# Side-chain swaps in a minibinder against an ECF sigma subunit

An arginine near the N terminus placed a positive charge beside a largely hydrophobic helical surface of the target, an ECF family RNA polymerase sigma subunit from Alcanivorax sp. MD8A. All structures and binding outcomes here were computational predictions, and none was measured.

Target sequence: MLERLKTVLQVIYLVFNEGYLSARGDSTLRQDLSEEAIRLAELLNALLPEPQPEAMGLLALMLLHHARRHTRLSVDGELVLLEEQDRSQWDQEEIQRADQLIRHALRSQRFGPYTLQAAIAAVHALSPSSDATDWHEIVGLYDVLLQHMPTPVVALNRAGA

Starting binder: MTKEEYEEIVDAVFEFLYLAVEKGELDKEIVEKYEKIARAGGDEKSLVDALMEMLIENAKKNQ

A model of the two together, with the target as the first chain:
């Protein structure tokens, strides 16, 4: 299982994204799938013989996305910009769980792309407002992420920060 | 992807899911049913679709 961990994490995240994005069809069913993907990631972390930073990082990333599940879409079903979302409706318990996982994963010498993506999401989630967001920290985290994933998408996201 | 690459992905995912069955977190018959469906597919979308249906069916049985 450890040699195949990256593959398992990728598939869990794909299932999460299908449920989280409310694809065509029954949206209630899709929301339940994002929660089931989180449960699978929780089970994976519990079943691993030693803590694995990327398994903790993926769980944290999914919790941070799920914490905003009620504010990400408008009443018209369109995506809401992060700075326009009502932060008081975010699930603080999921955010705090994610923060603890990220802190644990970042203390290891073996953190990778999921932990870094989770850390970036956590900077936004832990900021009291959009104006308080620490963009220098976000740029720094993207710089490290680019070393792990030197892709055009990551470079573009870094430039936007 | 090749058929061999796809089957390695399916192997990895179902190795984990069968550990979850051993722990009583997933129903064995449901996981076995969807393993057959996943192996009949050939791409990430068919694997993801099979897993989504498996999780739905498992959740309904445990209600």
């Amino acid at each position: 299982m450890l040699e195949r961990l990256k593959t398992v994490l990728q598939v869990i995240y794909l299932v999460f994204n299908e449920g989280y994005l409310s694809a065509r069809g029954d949206s209630t069913l899709r929301q339940d799938l994002s929660e089931e993907a989180i449960r699978l990631a929780e089970l994976l972390n519990a079943l691993l013989p030693e803590p694995q930073p990327e398994a903790m990082g993926l769980l944290a990333l999914m919790l941070l996305h799920h914490a905003r599940r009620h504010t990400r879409l408008s009443v018209d079903g369109e995506l809401v910009l992060l700075e326009e979302q009502d932060r008081s409706q975010w699930d603080q318990e999921e955010i705090q769980r994610a923060d603890q996982l990220i802190r644990h994963a970042l203390r290891s010498q073996r953190f990778g792309p999921y932990t870094l993506q989770a850390a970036i999401a956590a900077v936004h989630a832990l900021s009291p407002s959009s104006d308080a967001t620490d963009w220098h920290e976000i740029v720094g985290l993207y710089d490290v992420l680019l070393q792990h994933m030197p892709t055009p998408v990551v470079a573009l996201n870094r430039a936007g920060a | 992807m090749t058929k061999e690459e796809y089957e390695e992905i399916v192997d990895a995912v179902f190795e984990f899911l069968y550990l979850a069955v051993e722990k009583g977190e997933l129903d064995k018959e449901i996981v076995e049913k969807y393993e057959k469906i996943a192996r009949a597919g050939g791409d990430e979308k068919s694997l993801v679709d099979a897993l989504m249906e498996m999780l739905i069916e498992n959740a309904k049985k445990n209600q």

The 63-residue binder faced the target mainly through its first and third helices. Each candidate was made from the running best, initially the starting design, and compared with it. Swaps always refer to binder residues.

## F16R/E25A/L47M

In the first helix, F16 lay against target V8, L40, L43, L44 and L47. Loop residue E25 paired with target R39 and touched L43, while binder L47 met target V11. The candidate was far inferior by the score. No reliable pose emerged, plausibly because a charge entered a hydrophobic patch as a salt bridge was removed.

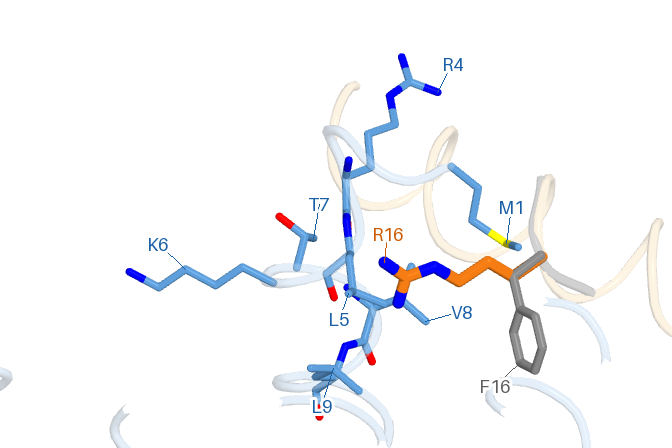
F16R overlaid on the earlier pose near target R4, T7 and V8, with the old side chain gray, the new one orange and target residues blue. Throughout, dashed lines are the polar contacts of just the one model drawn; some don't hold up in repeat predictions, and the text doesn't count them.

## A12D

A12, in the first helix, sat against target R4 and T7. By the score, this swap was inferior. Aspartate kept both contacts and added a salt bridge to R4, but the cost of shedding its water in a close fit may have outweighed that gain.

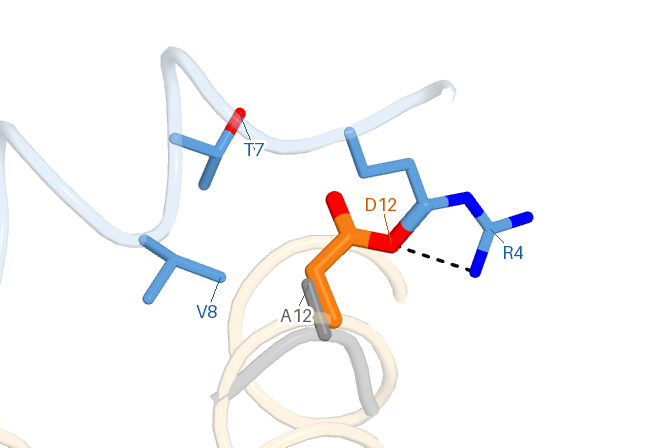
A12D beside target R4, T7 and V8.

## L47P

Binder L47, early in the third helix, touched target V11. The candidate proved superior by the score and became the running best. Proline made no lasting target contact. Elsewhere, binder E15 gained a hydrogen bond to the backbone of target M1, M52 replaced V48 against target V15, and K60 reached target L29. Proline is often tolerated near a helix start and may have adjusted how the binder sat.

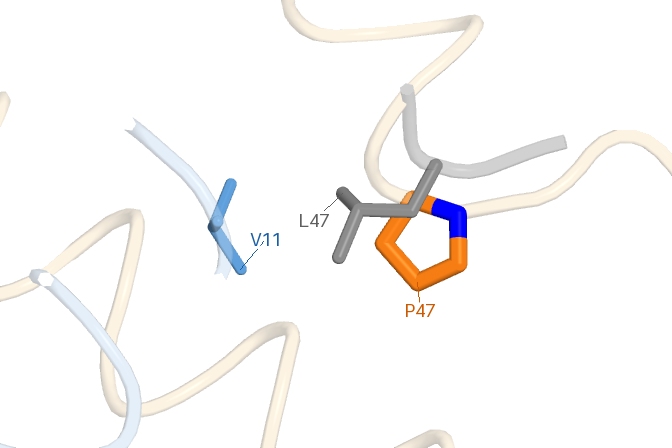
L47P near target V11.

## E15D/F16H/L19I

Along the first helix, E15 engaged target M1 and R4, F16 covered the leucine-rich patch, and L19 grazed target M1 and L47. This combination scored as far inferior. Its placement was uncertain; a shorter acid and a more polar ring may have undermined adjacent contacts together.

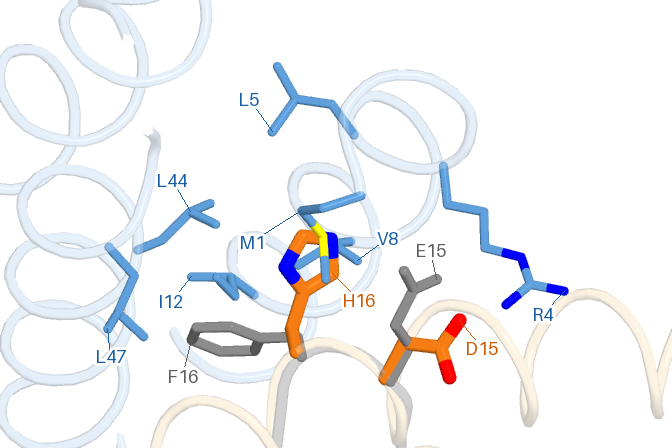
F16H and E15D overlaid on the earlier pose near target M1, R4, V8, L44 and L47.

## F16I/M52E/I56V

F16 occupied its hydrophobic patch, while in the third helix M52 touched target V15, E18 and L33, and I56 met target L29 and L33. The score placed the candidate far below the running best. No dependable pose was found. Two side chains had shrunk, and the new glutamate may have been repelled by target E18.

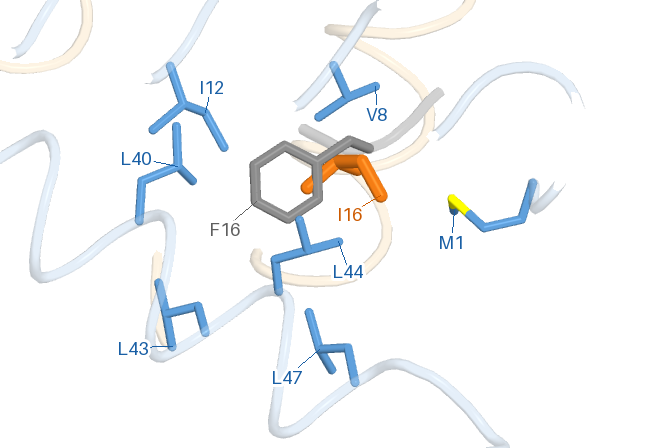
F16I among target V8, L40, L43, L44 and L47.

## F16L/L51K/L55Q

Besides F16, these swaps replaced two third-helix leucines: L51 against target V15, and L55 against target L33 and L40. The result was far inferior by the score. The binder could not be placed confidently, perhaps because lysine and glutamine were poor partners for a nonpolar surface.

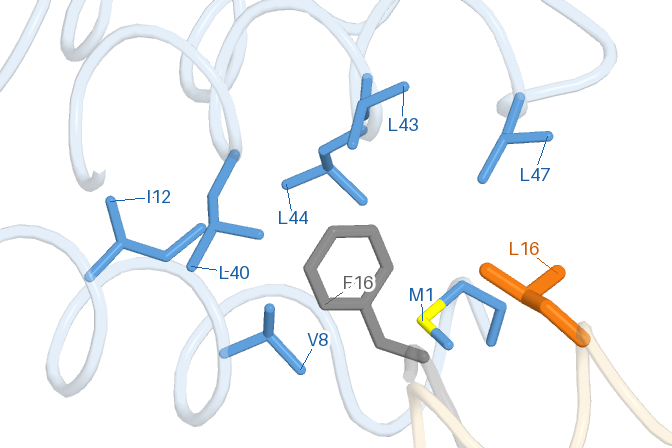
F16L overlaid on the earlier pose near target V8, L40, L43, L44 and L47.

## E8Y/V13A/I56T

Binder E8 had no persistent target contact, V13 touched target V11, and I56 spanned target L29 and L33. By the score, the candidate was far inferior. Tyrosine reached target R4 and T7, but alanine lost V11 and threonine kept only L29. Binder I9 also left target T7, and E15 left target M1. Weaker packing on both helices probably outweighed the added ring.

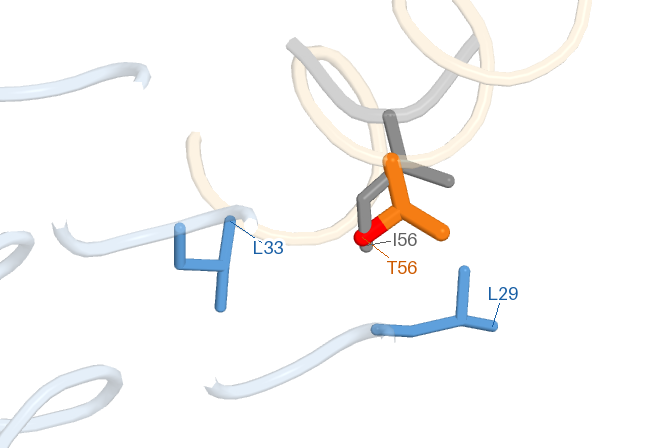
I56T beside target L29 and L33.

## D11E/E15R/E25V

Binder D11 brushed target R4, E15 held both R4 and M1, and E25 rested on target L43. Replacing all three gave a far inferior score. The prediction settled on no trustworthy pose. Reversing the charge at position 15 plausibly turned attraction to target R4 into repulsion, although that swap was not isolated.

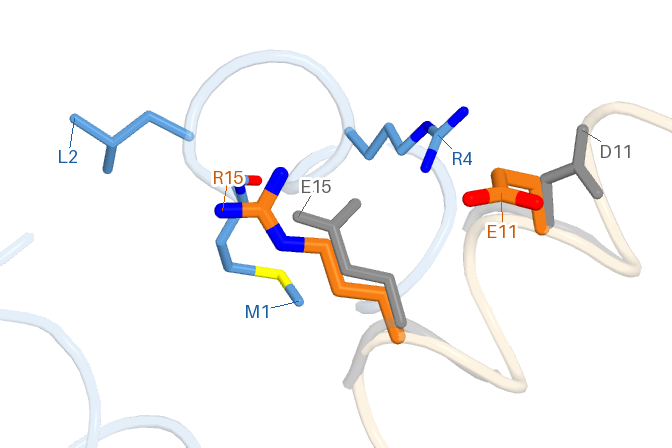
E15R and D11E overlaid on the earlier pose near target M1, L2 and R4.

## I9M/E15D

In the first helix, I9 touched target T7, and E15 reached target M1 and R4. The pair was inferior by the score. Methionine added target V11, whereas aspartate kept the R4 salt bridge but lost M1, and F16 lost target L47. Aspartate may have been too short to serve both of glutamate's partners.

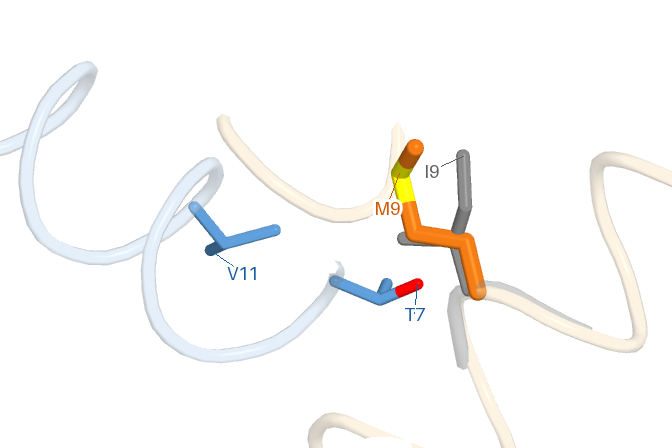
I9M beside target T7 and V11.

## E7L/I9M/A20L

Binder E7 made no regular target contact, I9 met target T7, and A20 only skimmed target L47. Superior by the score, this candidate became the running best. Leucine at position 7 stayed clear of the target, M9 spanned target T7 and V11, and L20 reached target L43. Binder L19 also settled against target L47. Broader hydrophobic coverage was a likely explanation, though no single swap could be credited.

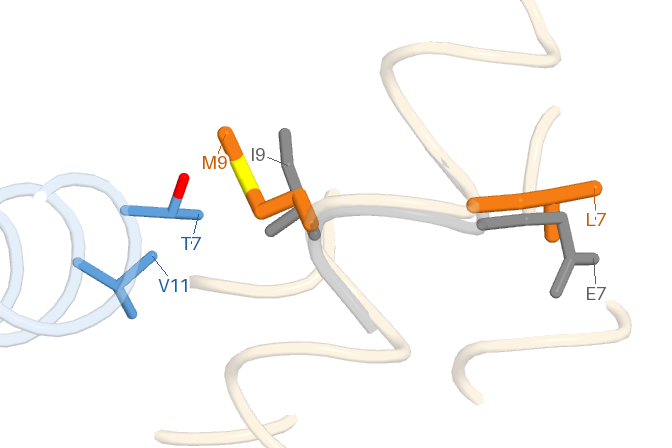
I9M and E7L near target T7 and V11.

## K60R

K60, late in the third helix, had only a glancing contact with target L29. The score was essentially unchanged, and the swap was not kept. Arginine found no steady partner, suggesting that this position lay at the margin of the interface.

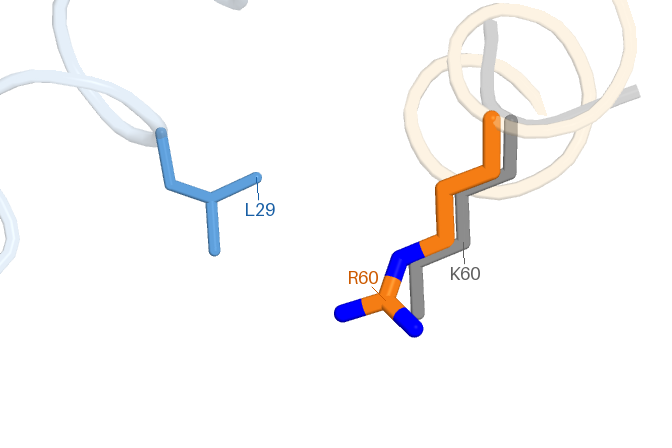
K60R near target L29.

## A59R/K61A

Toward the end of the third helix, A59 touched target Q31, while K61 had no stable target contact. The score rated this pair superior, making it the running best. R59 lay against target D32 and formed salt bridges with D32, E35 and E36; A61 stayed off the target. Charge complementarity with this acidic cluster was the likely benefit, although the swaps were not tested separately.

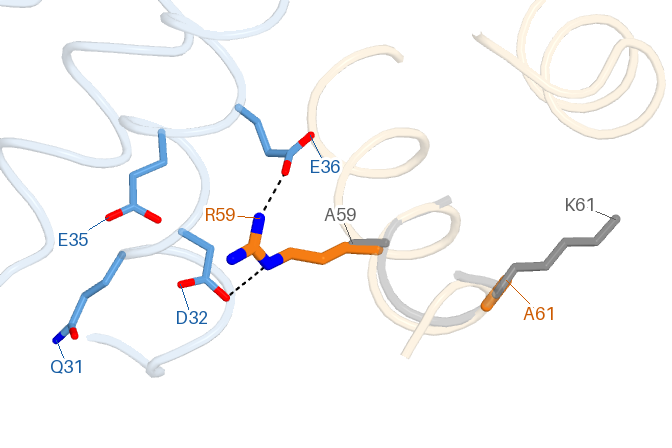
A59R and K61A near target Q31, D32, E35 and E36.

## L20F

Binder L20, in the first helix, rested on target L43. Phenylalanine was inferior by the score. It touched target L40, L43, L44 and L47, and binder E8 gained a salt bridge to target R4. However, D11 lost its own bridge to R4, E15 lost its hydrogen bond to target M1, and F16 lost target L47. The larger ring may have crowded F16 and shifted the helix.

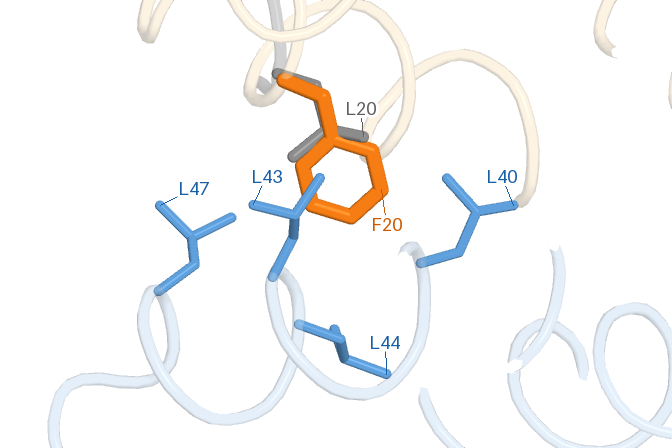
L20F among target L40, L43, L44 and L47.

## F16N/L51N/R59M

F16 covered target M1, V8, L40, L44 and L47, L51 touched target V15, and R59 paired with the acidic cluster. This candidate came out far inferior by the score. It had no credible pose, consistent with making two hydrophobic contacts polar while removing a complementary charge.

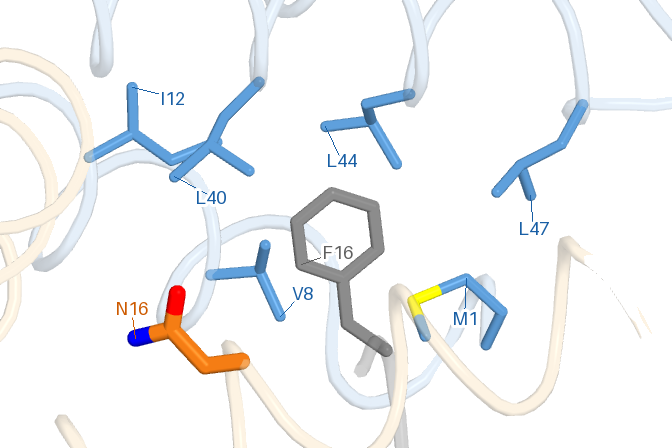
F16N overlaid on the earlier pose near target M1, V8, L40, L44 and L47.

## L19F/M52I

Binder L19 touched target M1 and L47, and M52 lay against target V15, E18 and L33. By the score, the pair was far inferior. Phenylalanine kept only target L47, which F16 lost, while isoleucine retained all of methionine's partners. These modest contact changes did not explain so large a drop.

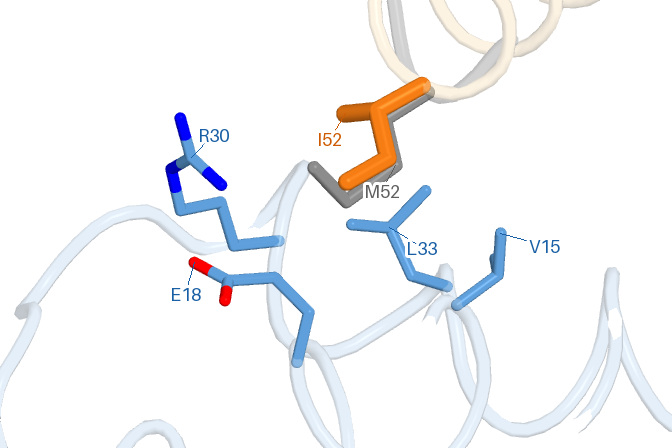
M52I beside target V15, E18, R30 and L33.

## M9Y/A12Q/L55I

M9 touched target T7 and V11, A12 met target R4 and T7, and L55 spanned target L33, E36 and L40. The swaps produced a far inferior score. Tyrosine kept both partners and glutamine added a hydrogen bond to T7, but isoleucine lost L40. Binder D11 also lost its bridge to target R4, and E15 lost target M1. Added bulk may have displaced the first helix.

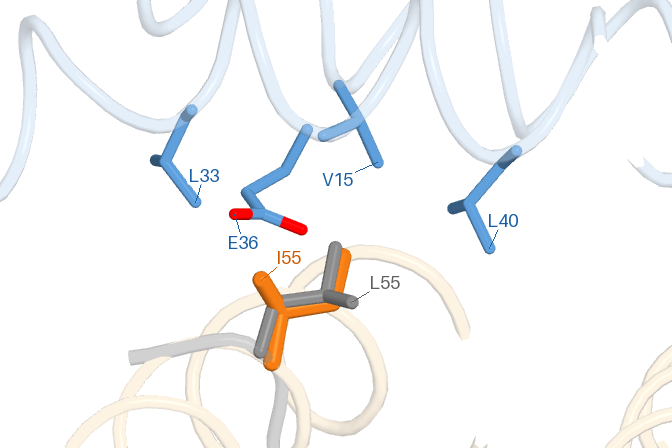
L55I beside target V15, L33, E36 and L40.

## L20V

Binder L20 leaned on target L43. With valine, the score was about level, and the running best stood. V20 still touched L43, and binder E25 gained a backbone hydrogen bond with target R39, while F16 and L19 both lost target L47. These changes may have roughly cancelled.

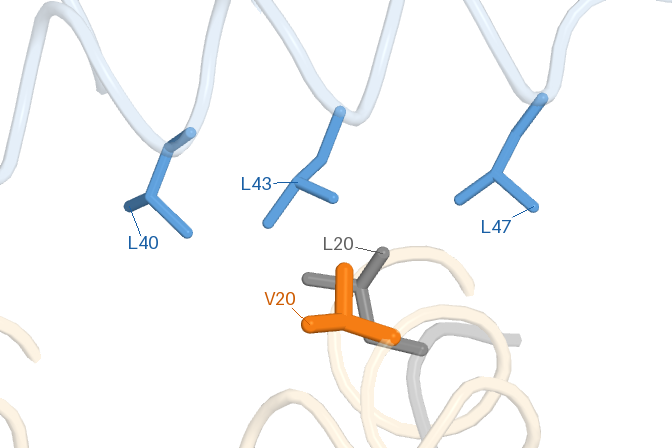
L20V near target L40, L43 and L47.

## The resulting design

The overall best carried E7L/I9M/A20L/L47P/A59R/K61A. It was far superior to the starting design by the score, and its interface was predicted with confidence.

Final binder: MTKEEYLEMVDAVFEFLYLLVEKGELDKEIVEKYEKIARAGGDEKSPVDALMEMLIENRKANQ

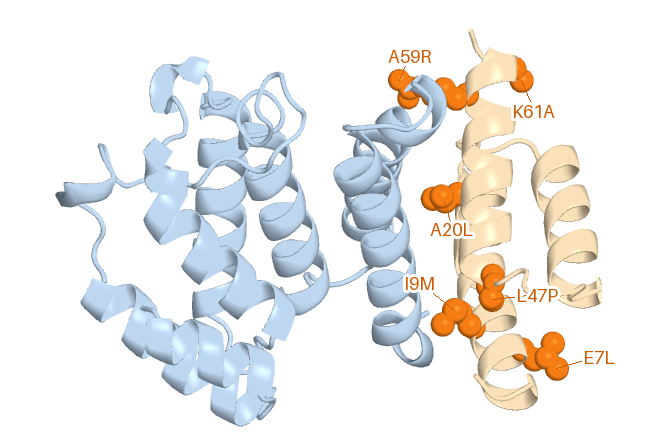
The final complex, with the target pale blue, the binder pale orange and side chains that differ from the start as orange spheres.

## What the target wanted from a binder

The predictions favored a hydrophobic center built around binder F16, set against target V8, L40, L44 and L47. Every candidate that replaced it lost a reliable pose, although each carried other swaps too. Binder M9, V13 and V48 covered target V11, while L51, M52, L55 and I56 spread nonpolar contacts across target V15, L29, L33 and L40. Position 20 accepted leucine or valine, and proline was preferred to leucine at 47 despite making no steady contact.

At the edges, the predictions favored complementary charge: binder D11 and E15 beside target R4, with glutamate long enough to reach target M1; E25 beside target R39; and R59 facing target D32, E35 and E36.

They argued against polar or charged side chains in the hydrophobic center, anything much larger than alanine at position 12, and a bulky ring at 20. A new salt bridge or extra packing did not ensure better predicted binding, particularly when neighboring contacts were lost.